A tryptophan on one strand of the target, with a phenylalanine and two histidines nearby, gave this binding site a distinctly aromatic centre. The target was an RNA 2',3'-cyclic phosphodiesterase from Bacillota, and the binder was a three-helix miniprotein of 72 residues. All structures and binding outcomes here were computed, not measured.

Target sequence: MRLFLAISITGAMQDSLLNLQQHWRGIGVRGYFVPAENMHLTLAFIGEYGNPDVVMDAISSVSFTPFTIQLDGAGTFHDTLWTGISPNESLSACVRQLRRALAEQEIPYDRKKFSPHITMVRRAEIIGSMDKLLQQLPTDTMDVSEISLLRSDRGKNGMIYTKIGSIVAEV

Starting binder sequence: QEEEEEEEEEEANSYEYELYWYARRAGLSPREAFEIYREAMAAARASGSYDEEAFREVFLRIMEEYLERRRQ

In silico complex, binder last:
Amino acid sequence: MRLFLAISITGAMQDSLLNLQQHWRGIGVRGYFVPAENMHLTLAFIGEYGNPDVVMDAISSVSFTPFTIQLDGAGTFHDTLWTGISPNESLSACVRQLRRALAEQEIPYDRKKFSPHITMVRRAEIIGSMDKLLQQLPTDTMDVSEISLLRSDRGKNGMIYTKIGSIVAEV
Amino acid sequence: QEEEEEEEEEEANSYEYELYWYARRAGLSPREAFEIYREAMAAARASGSYDEEAFREVFLRIMEEYLERRRQ
């Protein structure tokens, strides 16, 4: 199974990102636009791993209180167009705790520095003005109270993310 | 298609993303930070393959130039 830990993007934030994608289409951005149901903020990438129950047991020891994330900025690297997340200590601490929990159970994960972003368009081709692309970027917030273990599979019409389980913030 | 590219691209560029936010925290706008990012990326690829040290050097140099102009 190919596994990762993520925050799913929902509600008003998801709606704003969909509107941003429509705006980008209208000003000449081409590529593969990530479907709304697949929008997420990856916290830890585990990759191929045979036992999701071991992962769930490991992360179930992590406790966190609800916190808020905020959309902030946008850019590209290579041909991937993304939106950013404002620096957030609660988010960073949560990632560190998740990584520690995985390591203590000898579960492999990508050790690269955490770079919070939401992928919007892959293989992006930007024909129009960069000024227009960056104009009036959304700054919506979203309350985070759940972190999910997701399995990624290739479906007929793109990627399918299946929720295996989650940890819920403490009240 | 996409699943491995998505994951690899996100992880492969974490350093460049960190520098983008370094510029933003220094007070540069999203536009300024993105312009610096693009110039550094062009420099990083000038020899035909990605050069991370060239990216870092150019990014930081141009960022300092933007900050100096704002003081004037």

The binder's glutamate-rich first helix lay along the site, and its second helix reached target F77 and L134. Every replacement was made in the binder, and each mutant was compared with the working design, the best one up to that point.

## Mutant 1: E6P

Binder E6, at the start of helix 1, only grazed target R122. With E6P, predicted binding was comparable, so the starting design stayed. The proline brushed target R154, and binder E8 gained a salt bridge to target R2. Proline is often tolerated in a helix's first turn, which may explain the small effect.

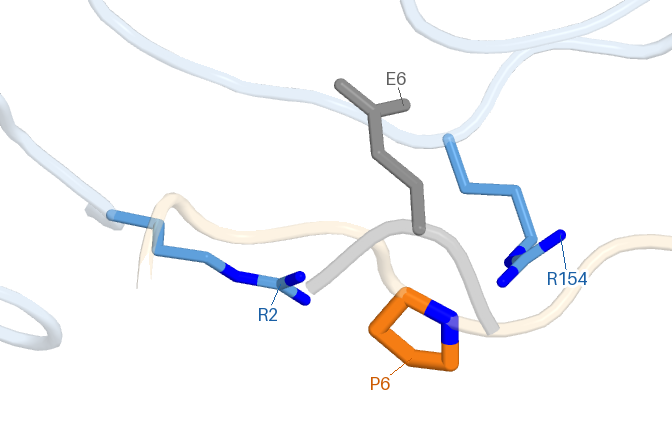
E6P near target R2 and R154, with the old binder laid onto the new pose, the old side chain gray, the new one orange and target residues blue. Throughout, dashed lines are the polar contacts of just the one model drawn; the description keeps to bonds found in a majority of the models.

## Mutant 2: E6Q+R24K+F34W

Besides E6, this changed binder R24, which formed a salt bridge with target D72, and F34, which rested against target G75, T76, M130 and L134. The replacements weakened predicted binding and were dropped. No reliable pose emerged, so crowding by the larger tryptophan was only one possible cause.

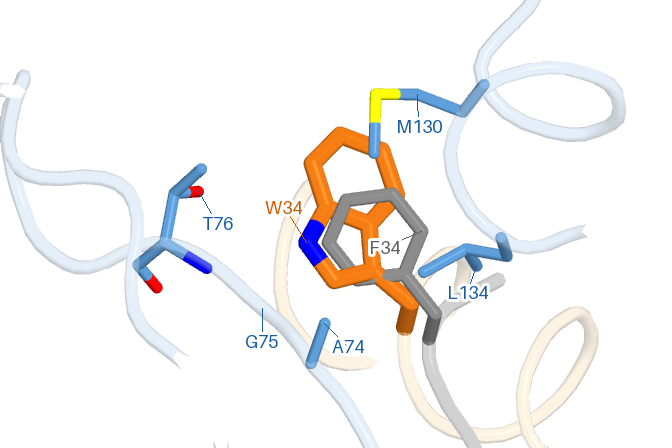
F34W with target A74, G75, T76, M130 and L134.

## Mutant 3: E8M+E10Y+Y20Q+Y37P

Binder E8 had no lasting contact, E10 hydrogen-bonded to target T119, Y20 lay against target W82, and Y37 touched target T76 and F77. Predicted affinity worsened, and the mutant was discarded. The binder could not be placed with confidence. Losing two aromatic rings and putting proline inside helix 2 were both plausible costs.

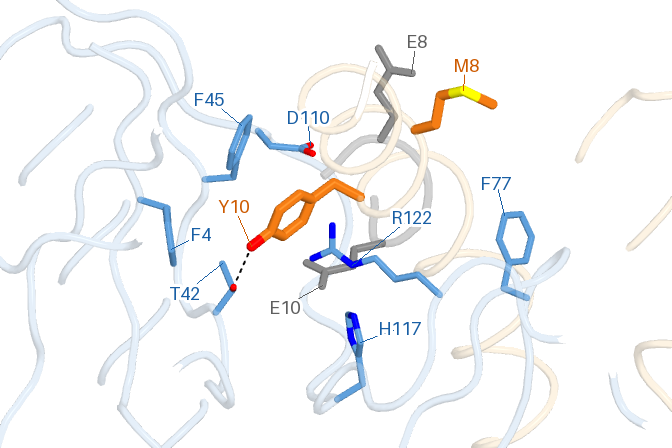
E10Y and E8M with target F4, F45, D110, H117 and R122 among the surrounding residues.

## Mutant 4: E3Q+E4A+E10Y+Y17E

Binder E3 and E4 made no steady contacts, E10 bonded to target T119, and Y17 lay among target W82, S115, P116 and H117. Binding was predicted to be poorer, so the starting design remained. The pose was again uncertain. A charge beside W82 could be costly, although E10Y, shared with mutant 3, was also suspect.

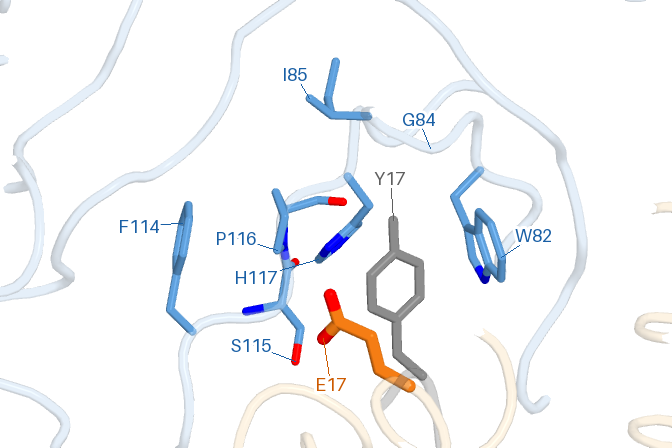
Y17E laid onto the earlier pose, near target W82, S115, P116 and H117.

## Mutant 5: N13L+R31V

Binder N13 in helix 1 had no stable partner, while R31 in helix 2 formed a salt bridge with target D131. The pair strengthened predicted binding and entered the working design. The pose shifted, with L13 meeting target F77 and V31 meeting target L134. Covering these nonpolar side chains probably outweighed the lost salt bridge and a lost hydrogen bond from binder R45 to target H78.

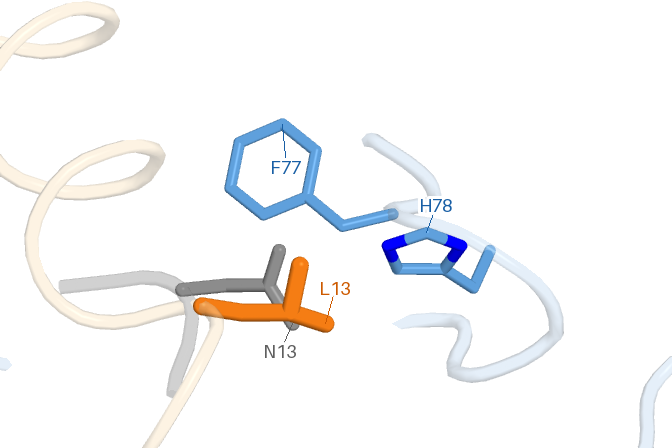
N13L beside target F77 and H78.

## Mutant 6: E5T+Y22E

Neither binder E5, in the opening loop, nor Y22, in helix 1, held a steady contact in the working design. Predicted affinity improved, and both replacements were kept. T5 only skimmed target R2 and E22 found no partner, so the contacts did not explain the gain.

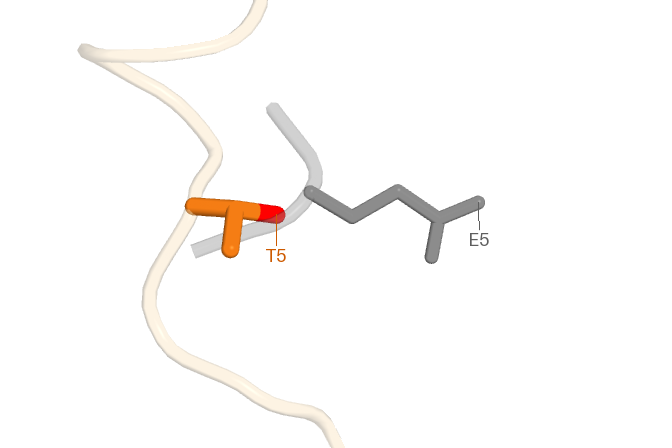
E5T, with the old binder laid onto the new pose and no target residue close enough to draw.

## Mutant 7: E6P+E11V+V31L

Binder E6 now formed a salt bridge with target R154, E11 grazed target D110 and K112, and V31 touched target L134. Binding was predicted to be better, and all three were carried forward.

P6 settled against target R122 and M159, V11 against target F45 and D110, and L31 across target M130, D131 and L134. Binder E7 also reached target F4 and Y161. Wider nonpolar contact and removal of an acid near D110 probably helped, though no single replacement could be credited.

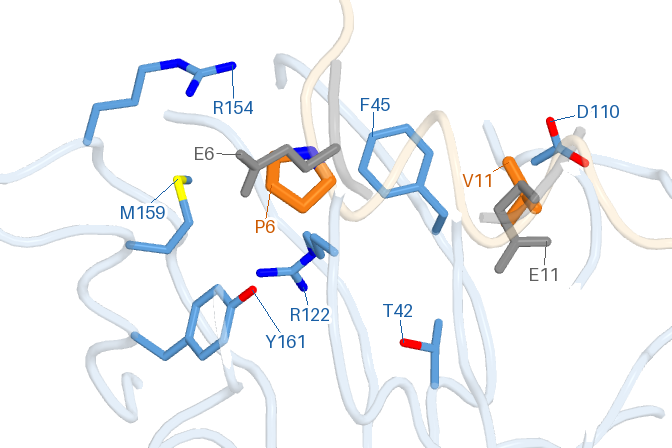
E6P and E11V with target F45, D110, R122 and M159 among their neighbours.

## Mutant 8: W21F

Binder W21, in helix 1, lay against target D72 and P87. W21F greatly weakened predicted binding and was rejected. The phenylalanine touched target G84 and P116 instead, and binder E7 lost target Y161. The smaller ring apparently could not span the surface that tryptophan covered.

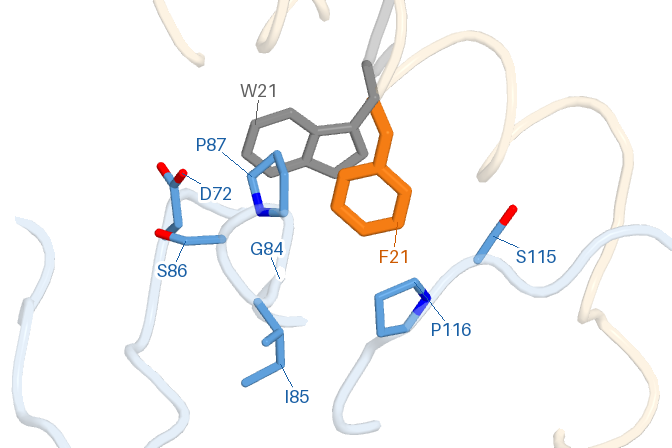
W21F with target D72, G84, P87 and P116 among the nearby residues.

## Mutant 9: L13Y

Binder L13 was in contact with target F77 and T80. Predicted affinity held about level with L13Y, and leucine stayed. The tyrosine lay against target H78 instead, seemingly trading one set of contacts for another of similar value.

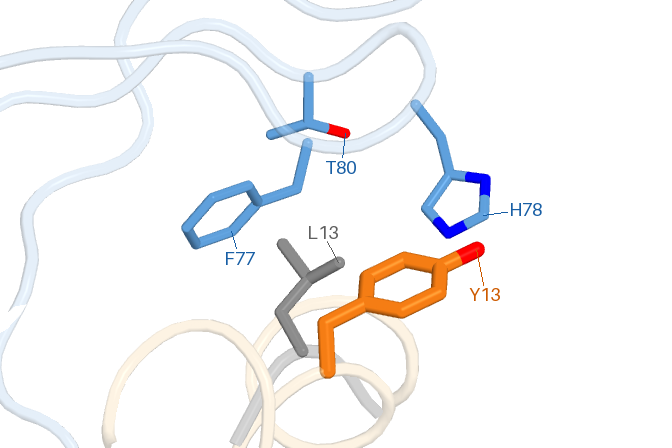
L13Y beside target F77, H78 and T80.

## Mutant 10: P6Q+S14Q

Binder P6 touched target R122 and M159, and S14 touched target K112. Binding was predicted to be comparable, and neither replacement was adopted. Q6 met target T119 and R122, while Q14 added a hydrogen bond to the backbone of target S115. Binder E10 lost its bond to target H40, so gains and losses may have cancelled.

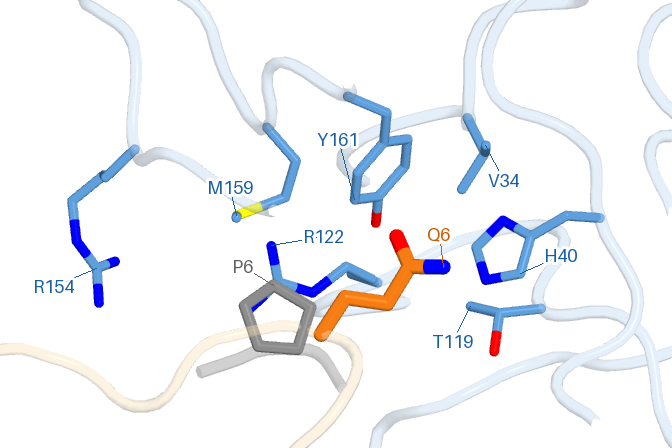
P6Q with target T119, R122 and M159 among the surrounding residues.

## Mutant 11: E10D+Y17V

Binder E10 hydrogen-bonded to target H40, T42 and T119. Y17 contacted target F77, W82 and S115 through H117, and bonded to the backbone of target I85 and P116. The pair strengthened predicted binding and joined the working design.

D10 kept T119, gained a salt bridge to target R122, and bonded through its backbone to H117. V17 retained W82, S115 and H117. Shorter side chains may have let helix 1 seat more comfortably, despite the lost hydrogen bonds.

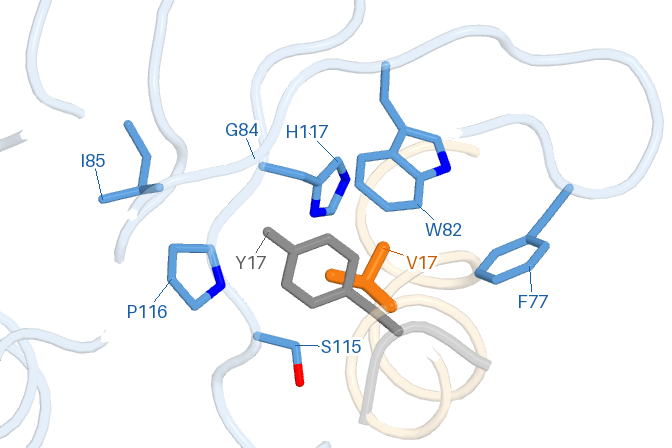
Y17V with target F77, W82, S115, P116 and H117 among its neighbours.

## Mutant 12: Y20F

Binder Y20 lay against target A74, F77 and W82 and hydrogen-bonded to the A74 backbone. Predicted affinity fell sharply with Y20F, so tyrosine stayed. The ring still met F77 and W82 but lost A74. Since only a hydroxyl had been removed, its bond to the backbone was probably an important anchor.

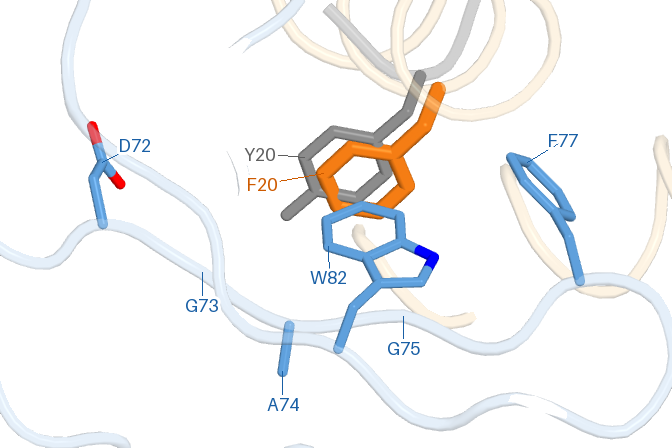
Y20F with target A74, F77 and W82 among the nearby residues.

## Mutant 13: V17Y+Y37T

Binder V17 touched target W82, S115 and H117, while Y37 in helix 2 rested on target F77 and bonded to the backbone of target H78. Binding was predicted to be far poorer, and both were discarded. Y17 regained broad contacts, but T37 held none. Losing the ring at 37 was a likely cause, though the return of bulk at 17 could also have contributed.

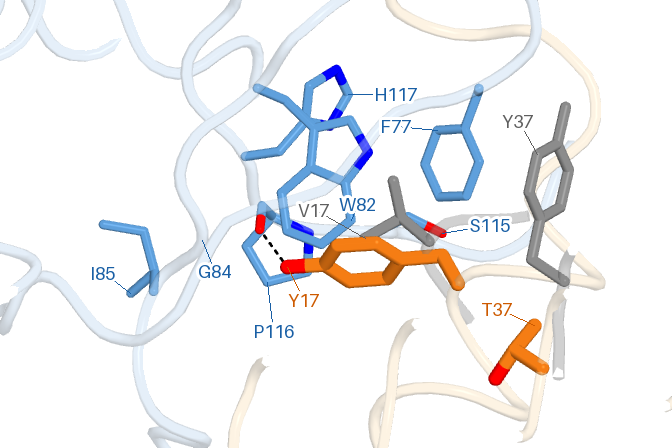
V17Y and Y37T with target F77, W82, P116 and H117 among the surrounding residues.

## Mutant 14: L13Y

Binder L13 now touched target T80 and H117, having lost target F77 in mutant 11. This time L13Y strengthened predicted binding and was kept. The tyrosine reached both F77 and target H78, whereas in mutant 9 it had exchanged one for the other. Its value therefore seemed to depend on its surroundings, which now included binder D10 and V17.

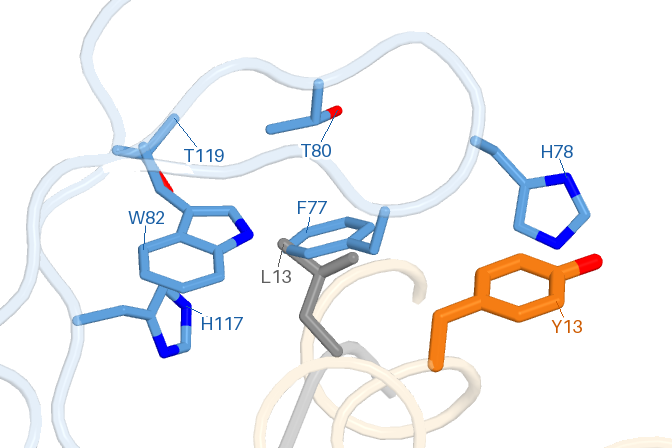
L13Y with target F77, H78, T80, W82, H117 and T119.

## Mutant 15: E7A+S14R

Binder E7 lay against target F45 and Y161 and hydrogen-bonded to target S152 and Y161, while S14 brushed target K112 and S115. Predicted affinity worsened, and the pair was dropped. A7 kept only F45. R14 formed a salt bridge with target D110 but came near the positive target R99. The lost bonds, the repulsion or both could have been responsible.

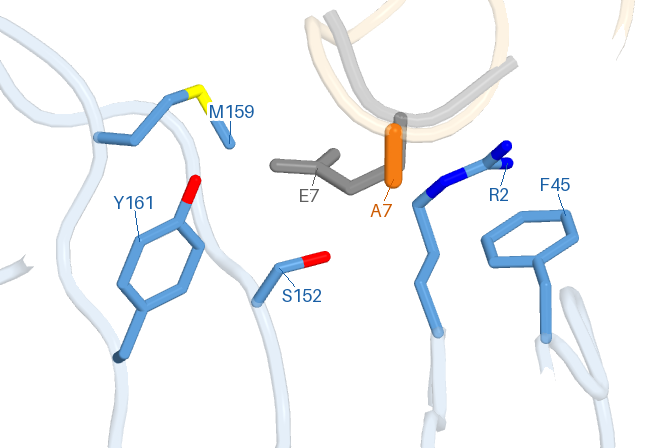
E7A with target R2, F45, S152, M159 and Y161.

## Mutant 16: V11F+F34Y

Binder V11 touched target F45 and D110, with a backbone bond to target K112, and F34 rested against target G75, T76, M130 and L134. Binding was predicted to be poorer, so neither replacement was retained. F11 kept its predecessor's contacts and leaned on K112, but Y34 lost G75 and T76. Together with mutant 2, this hinted at limited room around position 34, although neither mutant isolated it.

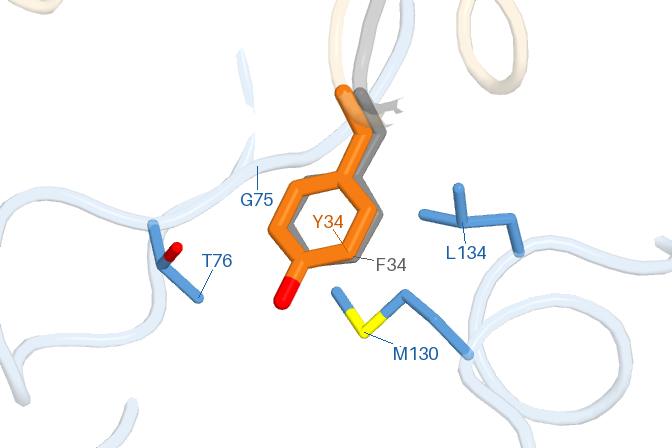
F34Y with target G75, T76, M130 and L134.

## Mutant 17: W21F

Binder W21 now spanned target D72, G84, I85 and P87 and hydrogen-bonded to the backbone of target P116. W21F again greatly weakened predicted binding and was rejected. Only G84 remained in contact. Phenylalanine lacks both tryptophan's reach and its ring NH donor, and since mutant 8 had suffered without such a bond to lose, size was probably the common factor.

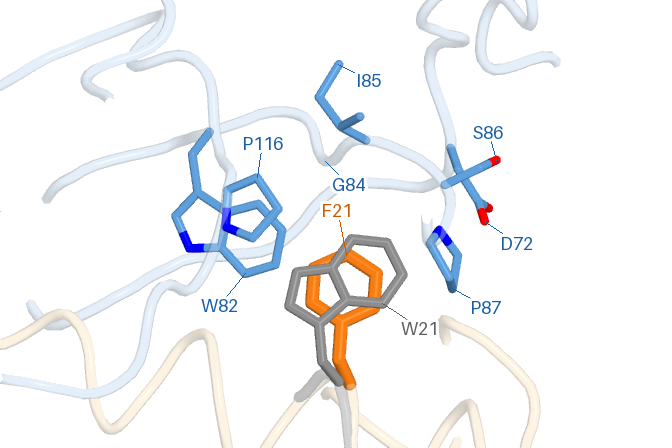
W21F with target D72, G84, I85, P87 and P116 among its neighbours.

## Mutant 18: Q1N+E9Q+E16Y+R70K

Binder Q1 and R70 had no steady contacts. E9 formed a salt bridge with target R122 but sat near the acidic target D79, and E16 touched target F77 and hydrogen-bonded to target H78. Predicted affinity improved, and all four were kept.

Y16 lay against F77 and H78, while N1, Q9 and K70 had no lasting partners. Added aromatic contact and relief of the repulsion from D79 were the likeliest reasons, though they could not be separated.

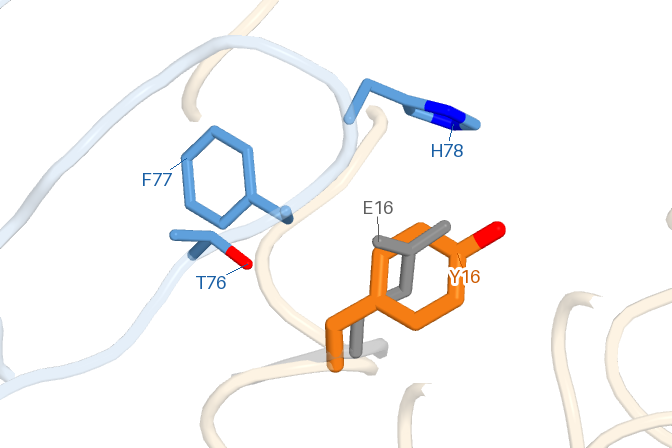
E16Y beside target T76, F77 and H78.

Mutant 18 was the best design overall, with a confidently modelled interface and far better predicted binding than the start.

Final binder sequence: NEEETPEEQDVAYSYYVELYWEARRAGLSPLEAFEIYREAMAAARASGSYDEEAFREVFLRIMEEYLERKRQ

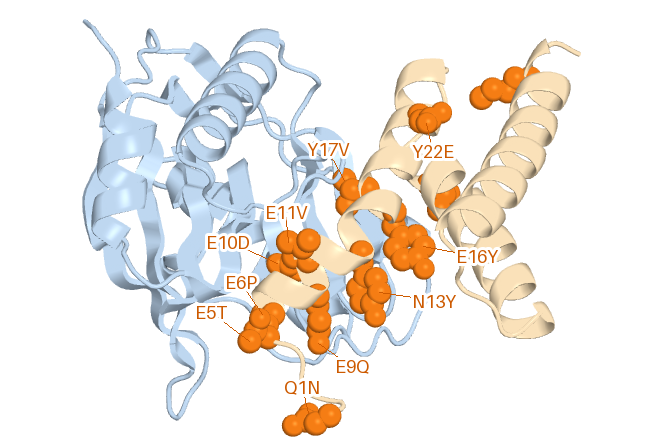
The whole final complex, with the target pale blue, the binder pale orange and side chains that differ from the start shown as orange spheres.

For this target, the predictions favored two anchors most clearly: a tryptophan at binder position 21, spanning target D72, I85 and P87, and a tyrosine at 20, lying against target W82 and bonding to the target's A74 backbone. Phenylalanine was a poor substitute at either. They also favored tyrosines at binder 13, 16 and 37 around target F77 and H78, with a compact valine at 17, although only position 13 was changed alone and its benefit depended on context.

On the flanks, where the evidence came from combined replacements, the predictions favored nonpolar side chains: binder V11 against target F45, and binder L31 and F34 against target M130 and L134. The favored designs kept charges where they had suitable partners, with binder E7 engaging target R2, S152 and Y161, binder D10 engaging target T119 and R122, and binder R24 pairing with target D72. More tentatively, the predictions argued against acids at binder 9 and 11, near target D79 and D110, against enlarging binder F34, and against removing the ring at binder 37.